Q: What is the starting design, and how does it sit on its target?

A: It is a nanobody against a tetratricopeptide repeat protein from Trinickia, with each chain numbered sequentially.

Target: MPHELAAAWQSMQKNDLKSAQGSLDRALAADPNNSEAFMLRQDLMSREQNRDDALIAARGCAAQHQWRCAWHNAGKALAIDSSSAEAKAMVQRSIVGSGAMDLPAGPGPDMPDGPVMPPGYH

Starting nanobody: QVQLQESGGGLVQPGGSLRLSCAASGSISGILATGWYRQPPGKQREWVATIFDWGDTNYADSVKGRFAISRDNAKNTVYLQMNDLKPEDTAVYYCNAMGDEDISWGQGTQVTVSS

Structure prediction before any mutation:
Amino acid sequence: MPHELAAAWQSMQKNDLKSAQGSLDRALAADPNNSEAFMLRQDLMSREQNRDDALIAARGCAAQHQWRCAWHNAGKALAIDSSSAEAKAMVQRSIVGSGAMDLPAGPGPDMPDGPVMPPGYH
Amino acid sequence: QVQLQESGGGLVQPGGSLRLSCAASGSISGILATGWYRQPPGKQREWVATIFDWGDTNYADSVKGRFAISRDNAKNTVYLQMNDLKPEDTAVYYCNAMGDEDISWGQGTQVTVSS
């Protein structure tokens, strides 16, 4: 099934592992001995393991309310697998938990010392 | 590092509309969320809206139903459509980009709602 293998390759280039899995499943159902499909599935399984490892780290950080750590690791998981619902939920949860959406405004006219943001913000 | 440039601010009458743009360049592949904030005259900066990389959005209660955040991936630009503008919306509007390691800020664009 050259079309299904091409679709799987394209999904993997977009880091869409859910779609890649679906295309590979269809390719292997049609031709169980396709060597290229087996090679692509091994790559997919490796990427899925790396995504799962990042999600395990993110969950560990979140359990300890270490939201910056959870944010970082969930972001890594999402970069590996753009289709991961768990990674998306953890990114949102950890950004909210970190308080980043509540970053204080710079001082008004009466505030000493100027902006509350670090000097390197540009 | 991500560089952000806001545009689209200006003077508008109450009830009018403006669309702000936040164009991103540089190391943009790591952006997880883009937000809009505003600093009214003499007040602290406050959150307005956020769009996540996968498209989910959140809004402050004060702007729900009047403002809409959106993204054009081809242009690496996030927009804030502001409708039914009120004098209390007068502020410098800033965008930020939240990556997995840091937050980058734009320099701001002035919005003035006045008769």

All structures and binding effects here are computed predictions, not measurements. The binder's CDR loops cover target helices: Leu32 meets target Gly75 and Val91, Trp54 meets target Leu78, Lys88 and Val91, and Met98 and Ile103 rest on target Trp71. The framework holds a target loop around Met101. Each variant is compared with the template, the best design so far.

Q: What does changing the binder's methionine 98 to phenylalanine do?

A: It is predicted to be very helpful and becomes the template. This CDR3 position keeps target Trp71 and Ile95 and adds target Ala100 as the pose shifts. A rigid aromatic ring probably fills this hydrophobic patch better than flexible methionine.

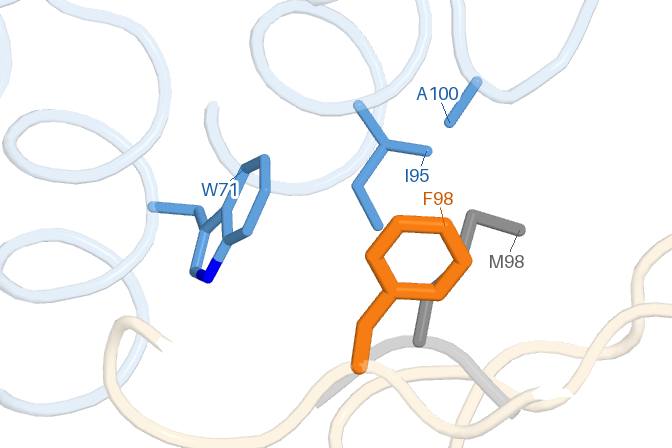
Methionine 98 to phenylalanine near target Trp71, Ile95 and Ala100, with the old side chain gray, the new orange and target residues blue. Dashes in these pictures mark polar contacts in a single prediction; only those that persist from model to model count as bonds in the text.

Q: What about aspartate 53 to serine, glycine 99 to threonine, aspartate 100 to isoleucine and aspartate 102 to glycine?

A: This better predicted binder is the new template. Asp100 hydrogen-bonded to target His72; Ile100 makes a backbone bond there and also packs against target His72, Gly75 and Lys76. Thr99 retains the backbone bond to target Trp71. Added packing may help, as may shedding three negative charges, but their effects cannot be separated.

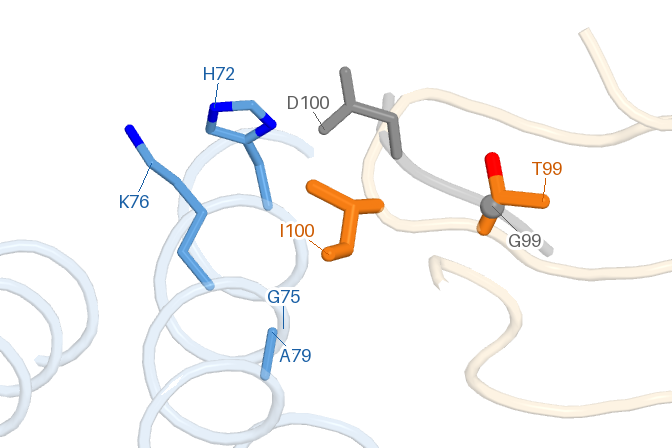
Aspartate 100 to isoleucine and glycine 99 to threonine, with target His72, Gly75 and Lys76.

Q: And leucine 32 to isoleucine?

A: The variant is inferior by the score. This CDR1 residue keeps target Val91 but trades Gly75 for Trp71, and the binder loses contacts with target Met101. Branching nearer the backbone may fit less well.

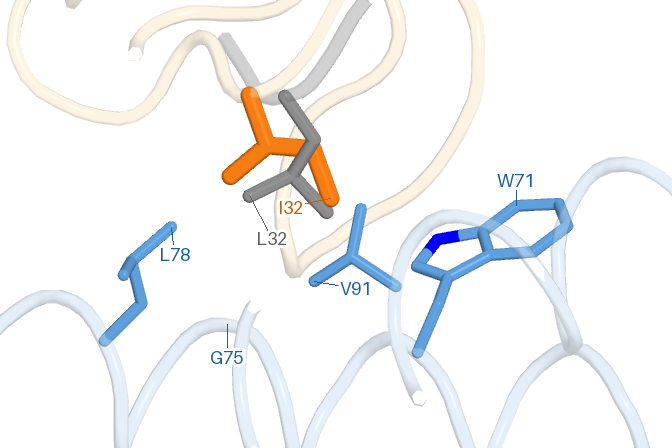
Leucine 32 to isoleucine, with target Trp71, Gly75 and Val91.

Q: How do glycine 102 to arginine and isoleucine 103 to valine fare?

A: They give a poorer predicted binder. Gly102 grazed target Arg68, whereas Arg102 grazes target Trp71, and Val103 still packs on that tryptophan. Such similar contacts leave the decline unexplained.

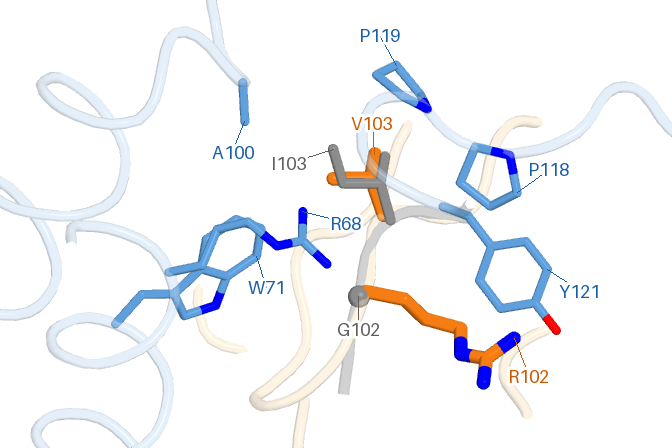
Glycine 102 to arginine and isoleucine 103 to valine, with target Arg68 and Trp71.

Q: What comes of isoleucine 28 to valine with aspartate 56 to serine?

A: The pair is predicted to be helpful, and both enter the template. Position 28 has no steady contact either way, and Ser56 in CDR2 gains only a light touch on target Gln92. Binder Tyr37 and Phe98 even lose target Met101, so contacts do not account for the gain.

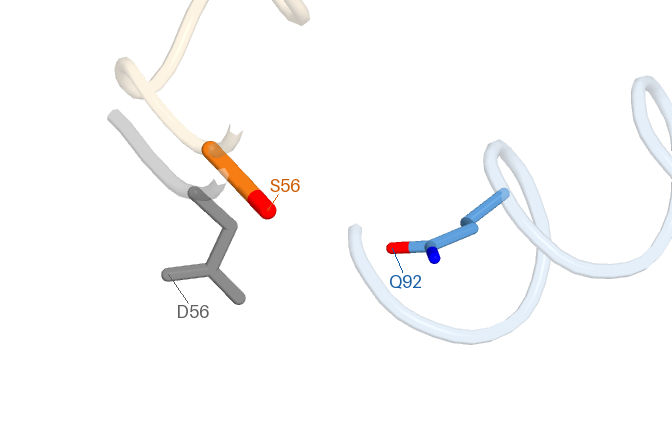
Aspartate 56 to serine, with target Gln92.

Q: What about alanine 33 to leucine and glutamate 101 to tyrosine?

A: The result is far inferior by the score. Leu33 presses on target Ile95 and Tyr101 on target His72 and Val116, where the originals made only glancing contact. But the pose moves, costing binder Tyr37 its hydrogen bond to target Ala100's backbone, and binder Ile100 its contact with target Lys76. The extra bulk may displace better interactions.

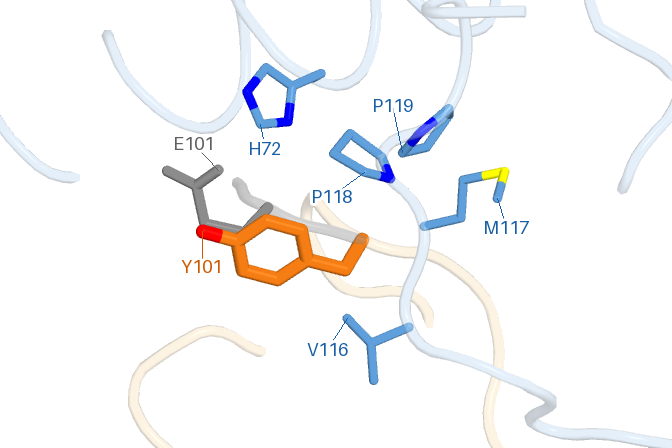
Glutamate 101 to tyrosine, with target His72 and Val116.

Q: How does leucine 32 to threonine compare?

A: It is predicted to be very harmful. In this template Leu32 spans target Trp71, Gly75 and Val91, while threonine reaches only Val91. A short, polar side chain seems unable to bridge the two helices.

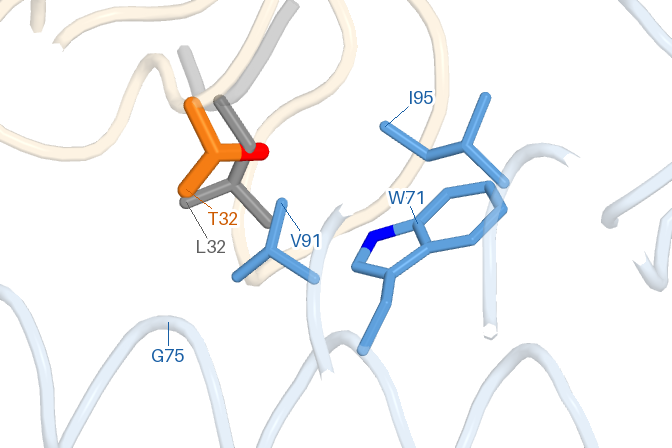
Leucine 32 to threonine, with target Trp71, Gly75 and Val91.

Q: And glycine 102 to alanine?

A: That is predicted to be harmless, with no real gain, so the template keeps glycine. The pose shifts, but neither residue steadily touches the target, suggesting room for a methyl group.

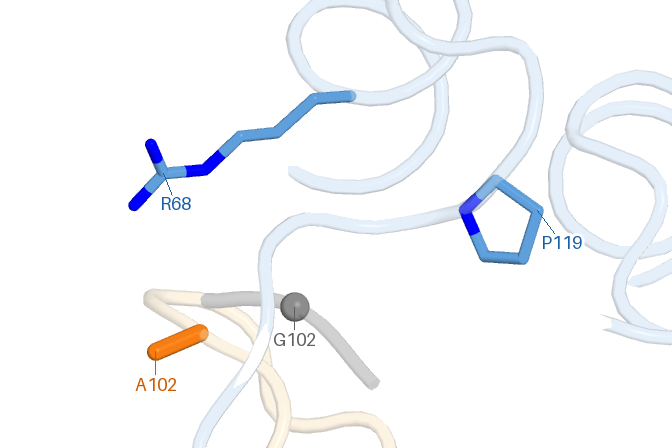
Glycine 102 to alanine, with target Arg68 and Pro119.

Q: What does phenylalanine 98 to isoleucine do?

A: It makes a much poorer predicted binder. Isoleucine holds target Trp71 and Ile95 but misses Ala100, as methionine did. Hydrophobicity alone appears insufficient without the ring's reach and flat face.

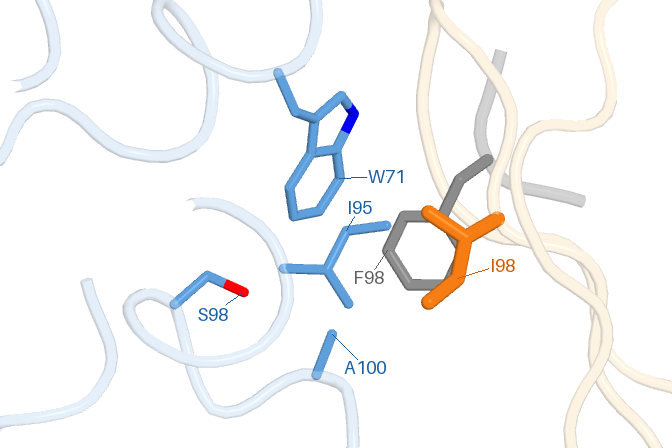
Phenylalanine 98 to isoleucine, with target Trp71, Ile95 and Ala100.

Q: Suppose we combine leucine 32 to tyrosine, phenylalanine 98 to methionine, threonine 99 to tyrosine and glutamate 101 to glycine?

A: By the score, that variant is far inferior. Tyr32 adds a hydrogen bond to target Trp71 and reaches target Leu78. However, position 99 loses its backbone bond to Trp71, position 98 loses target Ala100, and binder Trp47 and Thr50 release target Met101. Giving up the ring at 98 probably contributes, given its earlier benefit.

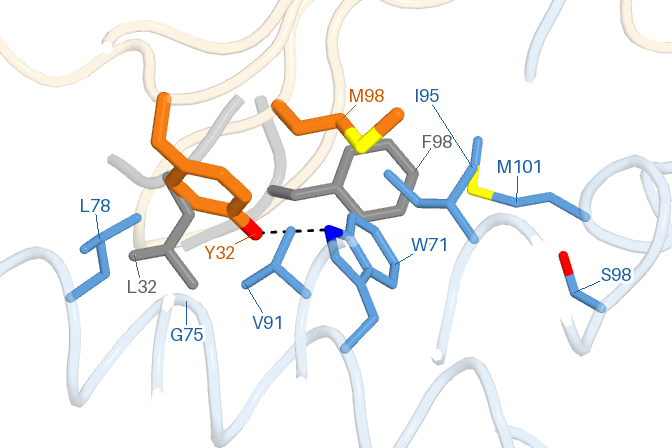
Leucine 32 to tyrosine and phenylalanine 98 to methionine, with target Trp71, Leu78 and Ile95.

Q: What about glycine 102 to phenylalanine and isoleucine 103 to tryptophan?

A: Together they are predicted to be very harmful. Trp103 keeps target Trp71 and adds Pro109, while Phe102 brushes target Val116. The pose shifts, and contacts with the target's proline-rich, probably mobile tail may be worth little.

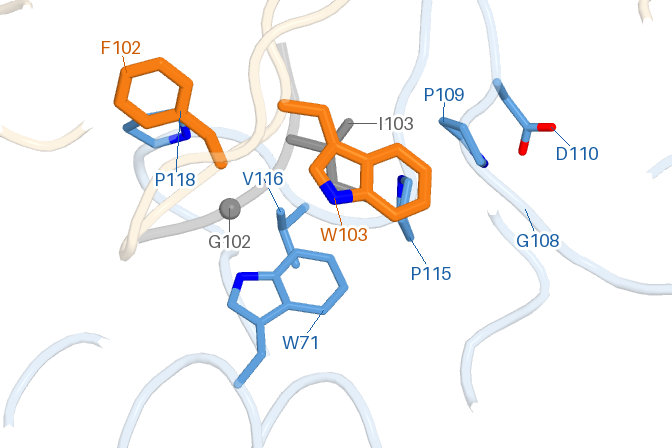
Glycine 102 to phenylalanine and isoleucine 103 to tryptophan, with target Trp71, Pro109 and Val116.

Q: And phenylalanine 52 to tyrosine with phenylalanine 98 to aspartate?

A: This is a far poorer predicted binder, and its placement is too uncertain to read contacts. In the template, Phe52 lies against target Val91, Gln92 and Met101, and Phe98 against the Trp71 patch. Burying a charge at 98 is a plausible cause, though the tyrosine is not tested alone.

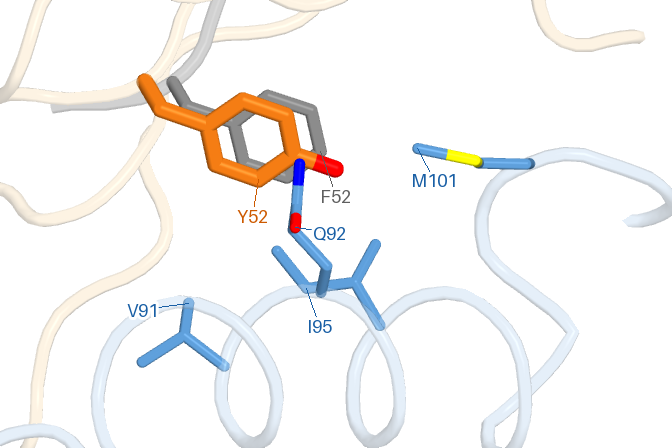
Phenylalanine 52 to tyrosine, with target Val91, Gln92 and Met101.

Q: How does glutamate 101 to aspartate fare?

A: It is inferior by the score. Aspartate hydrogen-bonds to target His72, which glutamate only grazed, but the binder shifts and loses contacts with target Lys76, Val91 and Ala100. The new bond may not repay that rearrangement.

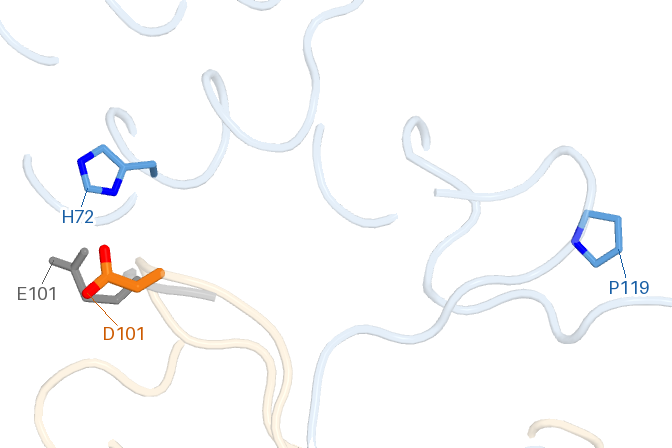
Glutamate 101 to aspartate, with target His72.

Q: What about valine 28 to isoleucine, threonine 99 to glycine, isoleucine 100 to glycine and glycine 102 to aspartate?

A: The set is predicted to be harmful. The backbone bond to target Trp71 passes from position 99 to 100, and Ile100's packing on target His72, Gly75 and Lys76 disappears. That loss, or a looser CDR3, could be responsible.

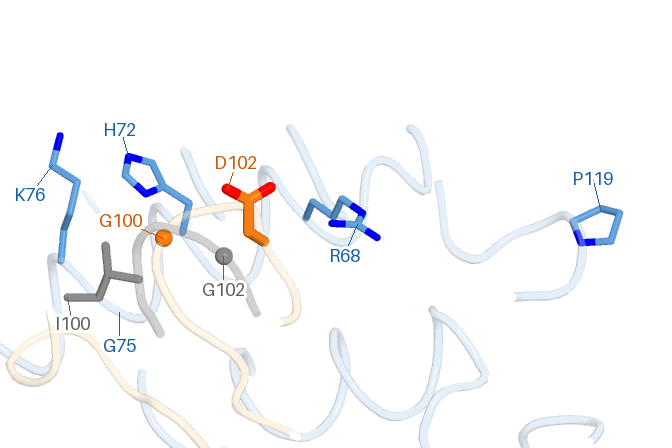
Isoleucine 100 to glycine and glycine 102 to aspartate, with target Arg68, His72, Gly75 and Lys76.

Q: And alanine 33 to histidine with serine 53 to leucine?

A: The variant is far inferior by the score, with no reliable pose. Ala33 and Ser53 lightly touched target Ile95 and Leu78, respectively. Larger residues may crowd these spots, but that remains conjecture.

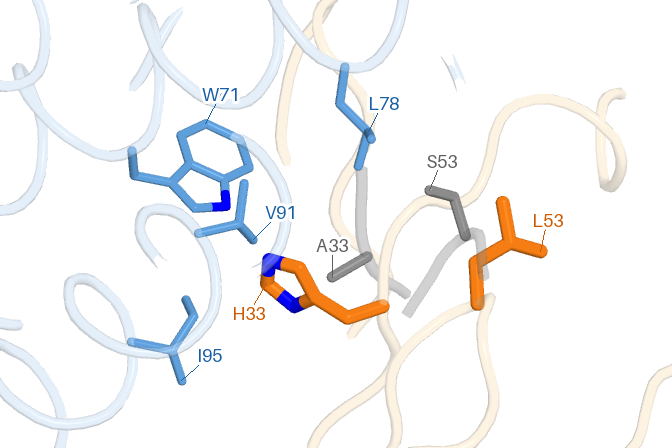
Alanine 33 to histidine and serine 53 to leucine, with target Leu78 and Ile95.

Q: What do isoleucine 100 to tyrosine and isoleucine 103 to glycine do?

A: They yield a much poorer predicted binder. Tyr100 preserves isoleucine's contacts, whereas Gly103 no longer reaches target Trp71. Uncovering that ring is the likelier cause, although neither substitution is isolated.

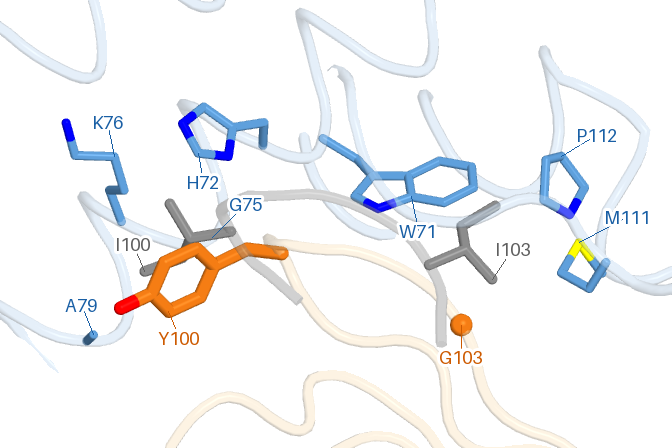
Isoleucine 100 to tyrosine and isoleucine 103 to glycine, with target Trp71, His72 and Lys76.

Q: What about serine 53 to aspartate, serine 56 to aspartate, phenylalanine 98 to methionine and glycine 102 to aspartate?

A: Restoring these starting residues is predicted to be very harmful. Met98 keeps only target Ile95, losing Trp71 and Ala100, and the serines' light touches on target Leu78 and Gln92 vanish. The missing ring probably matters, and the added negative charge may too.

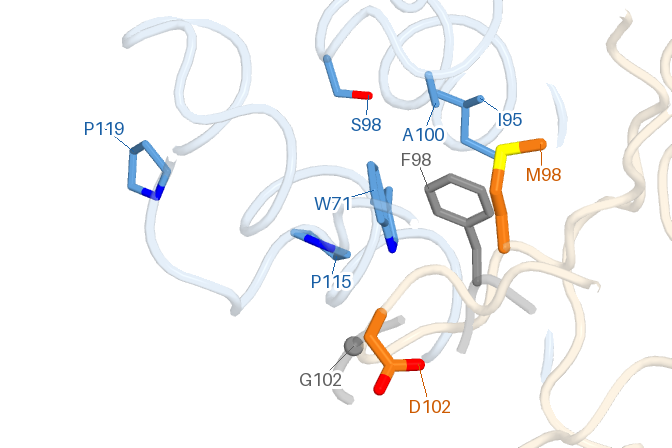
Phenylalanine 98 to methionine and glycine 102 to aspartate, with target Trp71, Ile95 and Pro115.

Q: And asparagine 58 to serine with phenylalanine 98 to threonine?

A: The pair is far inferior by the score. Ser58 only skims target Met101, on which asparagine packed, and Thr98 misses target Ala100. Both smaller side chains probably leave gaps.

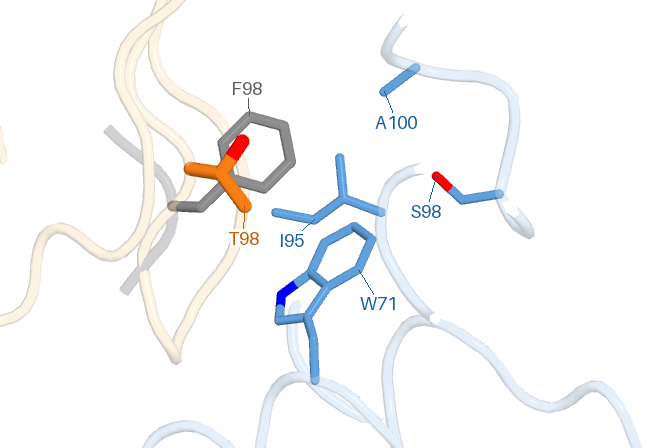
Phenylalanine 98 to threonine, with target Trp71, Ile95 and Ala100.

Q: Which design is best overall?

A: The template carrying Val28, Ser53, Ser56, Phe98, Thr99, Ile100 and Gly102. It is a far better predicted binder than the start, with a confidently modelled interface.

Final nanobody: QVQLQESGGGLVQPGGSLRLSCAASGSVSGILATGWYRQPPGKQREWVATIFSWGSTNYADSVKGRFAISRDNAKNTVYLQMNDLKPEDTAVYYCNAFTIEGISWGQGTQVTVSS

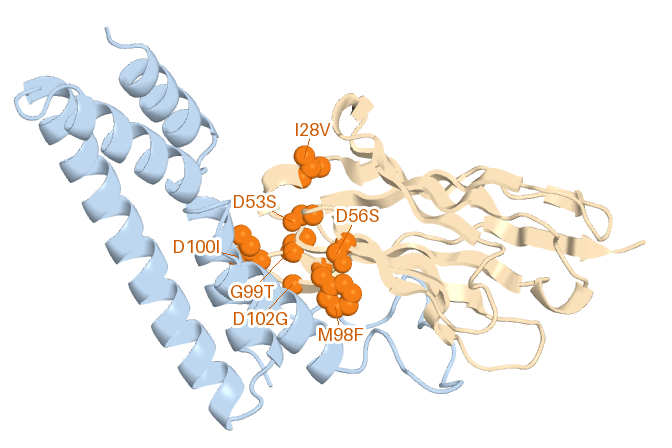
The final complex, with the target pale blue, the binder pale orange and side chains differing from the start as orange spheres.

Q: What does this target want from a binder?

A: The predictions favor hydrophobic cover around target Trp71, Val91 and Ile95. The clearest preferences are phenylalanine at binder position 98, reaching target Ala100, and leucine at 32, bridging the helices. With less direct evidence, they favor sizeable hydrophobic residues at 100 and 103, and CDR3 backbone bonds to target Trp71 and His72. Binder Phe52 and Trp54 cover the Val91 region, while Trp47, Thr50 and Asn58 surround target Met101.

The predictions also favor small, uncharged residues at binder positions 33, 53, 56 and 102, though mostly from combined substitutions. They disfavor smaller side chains at 98, branching next to the backbone at 32, and new contacts gained at the expense of the established pose.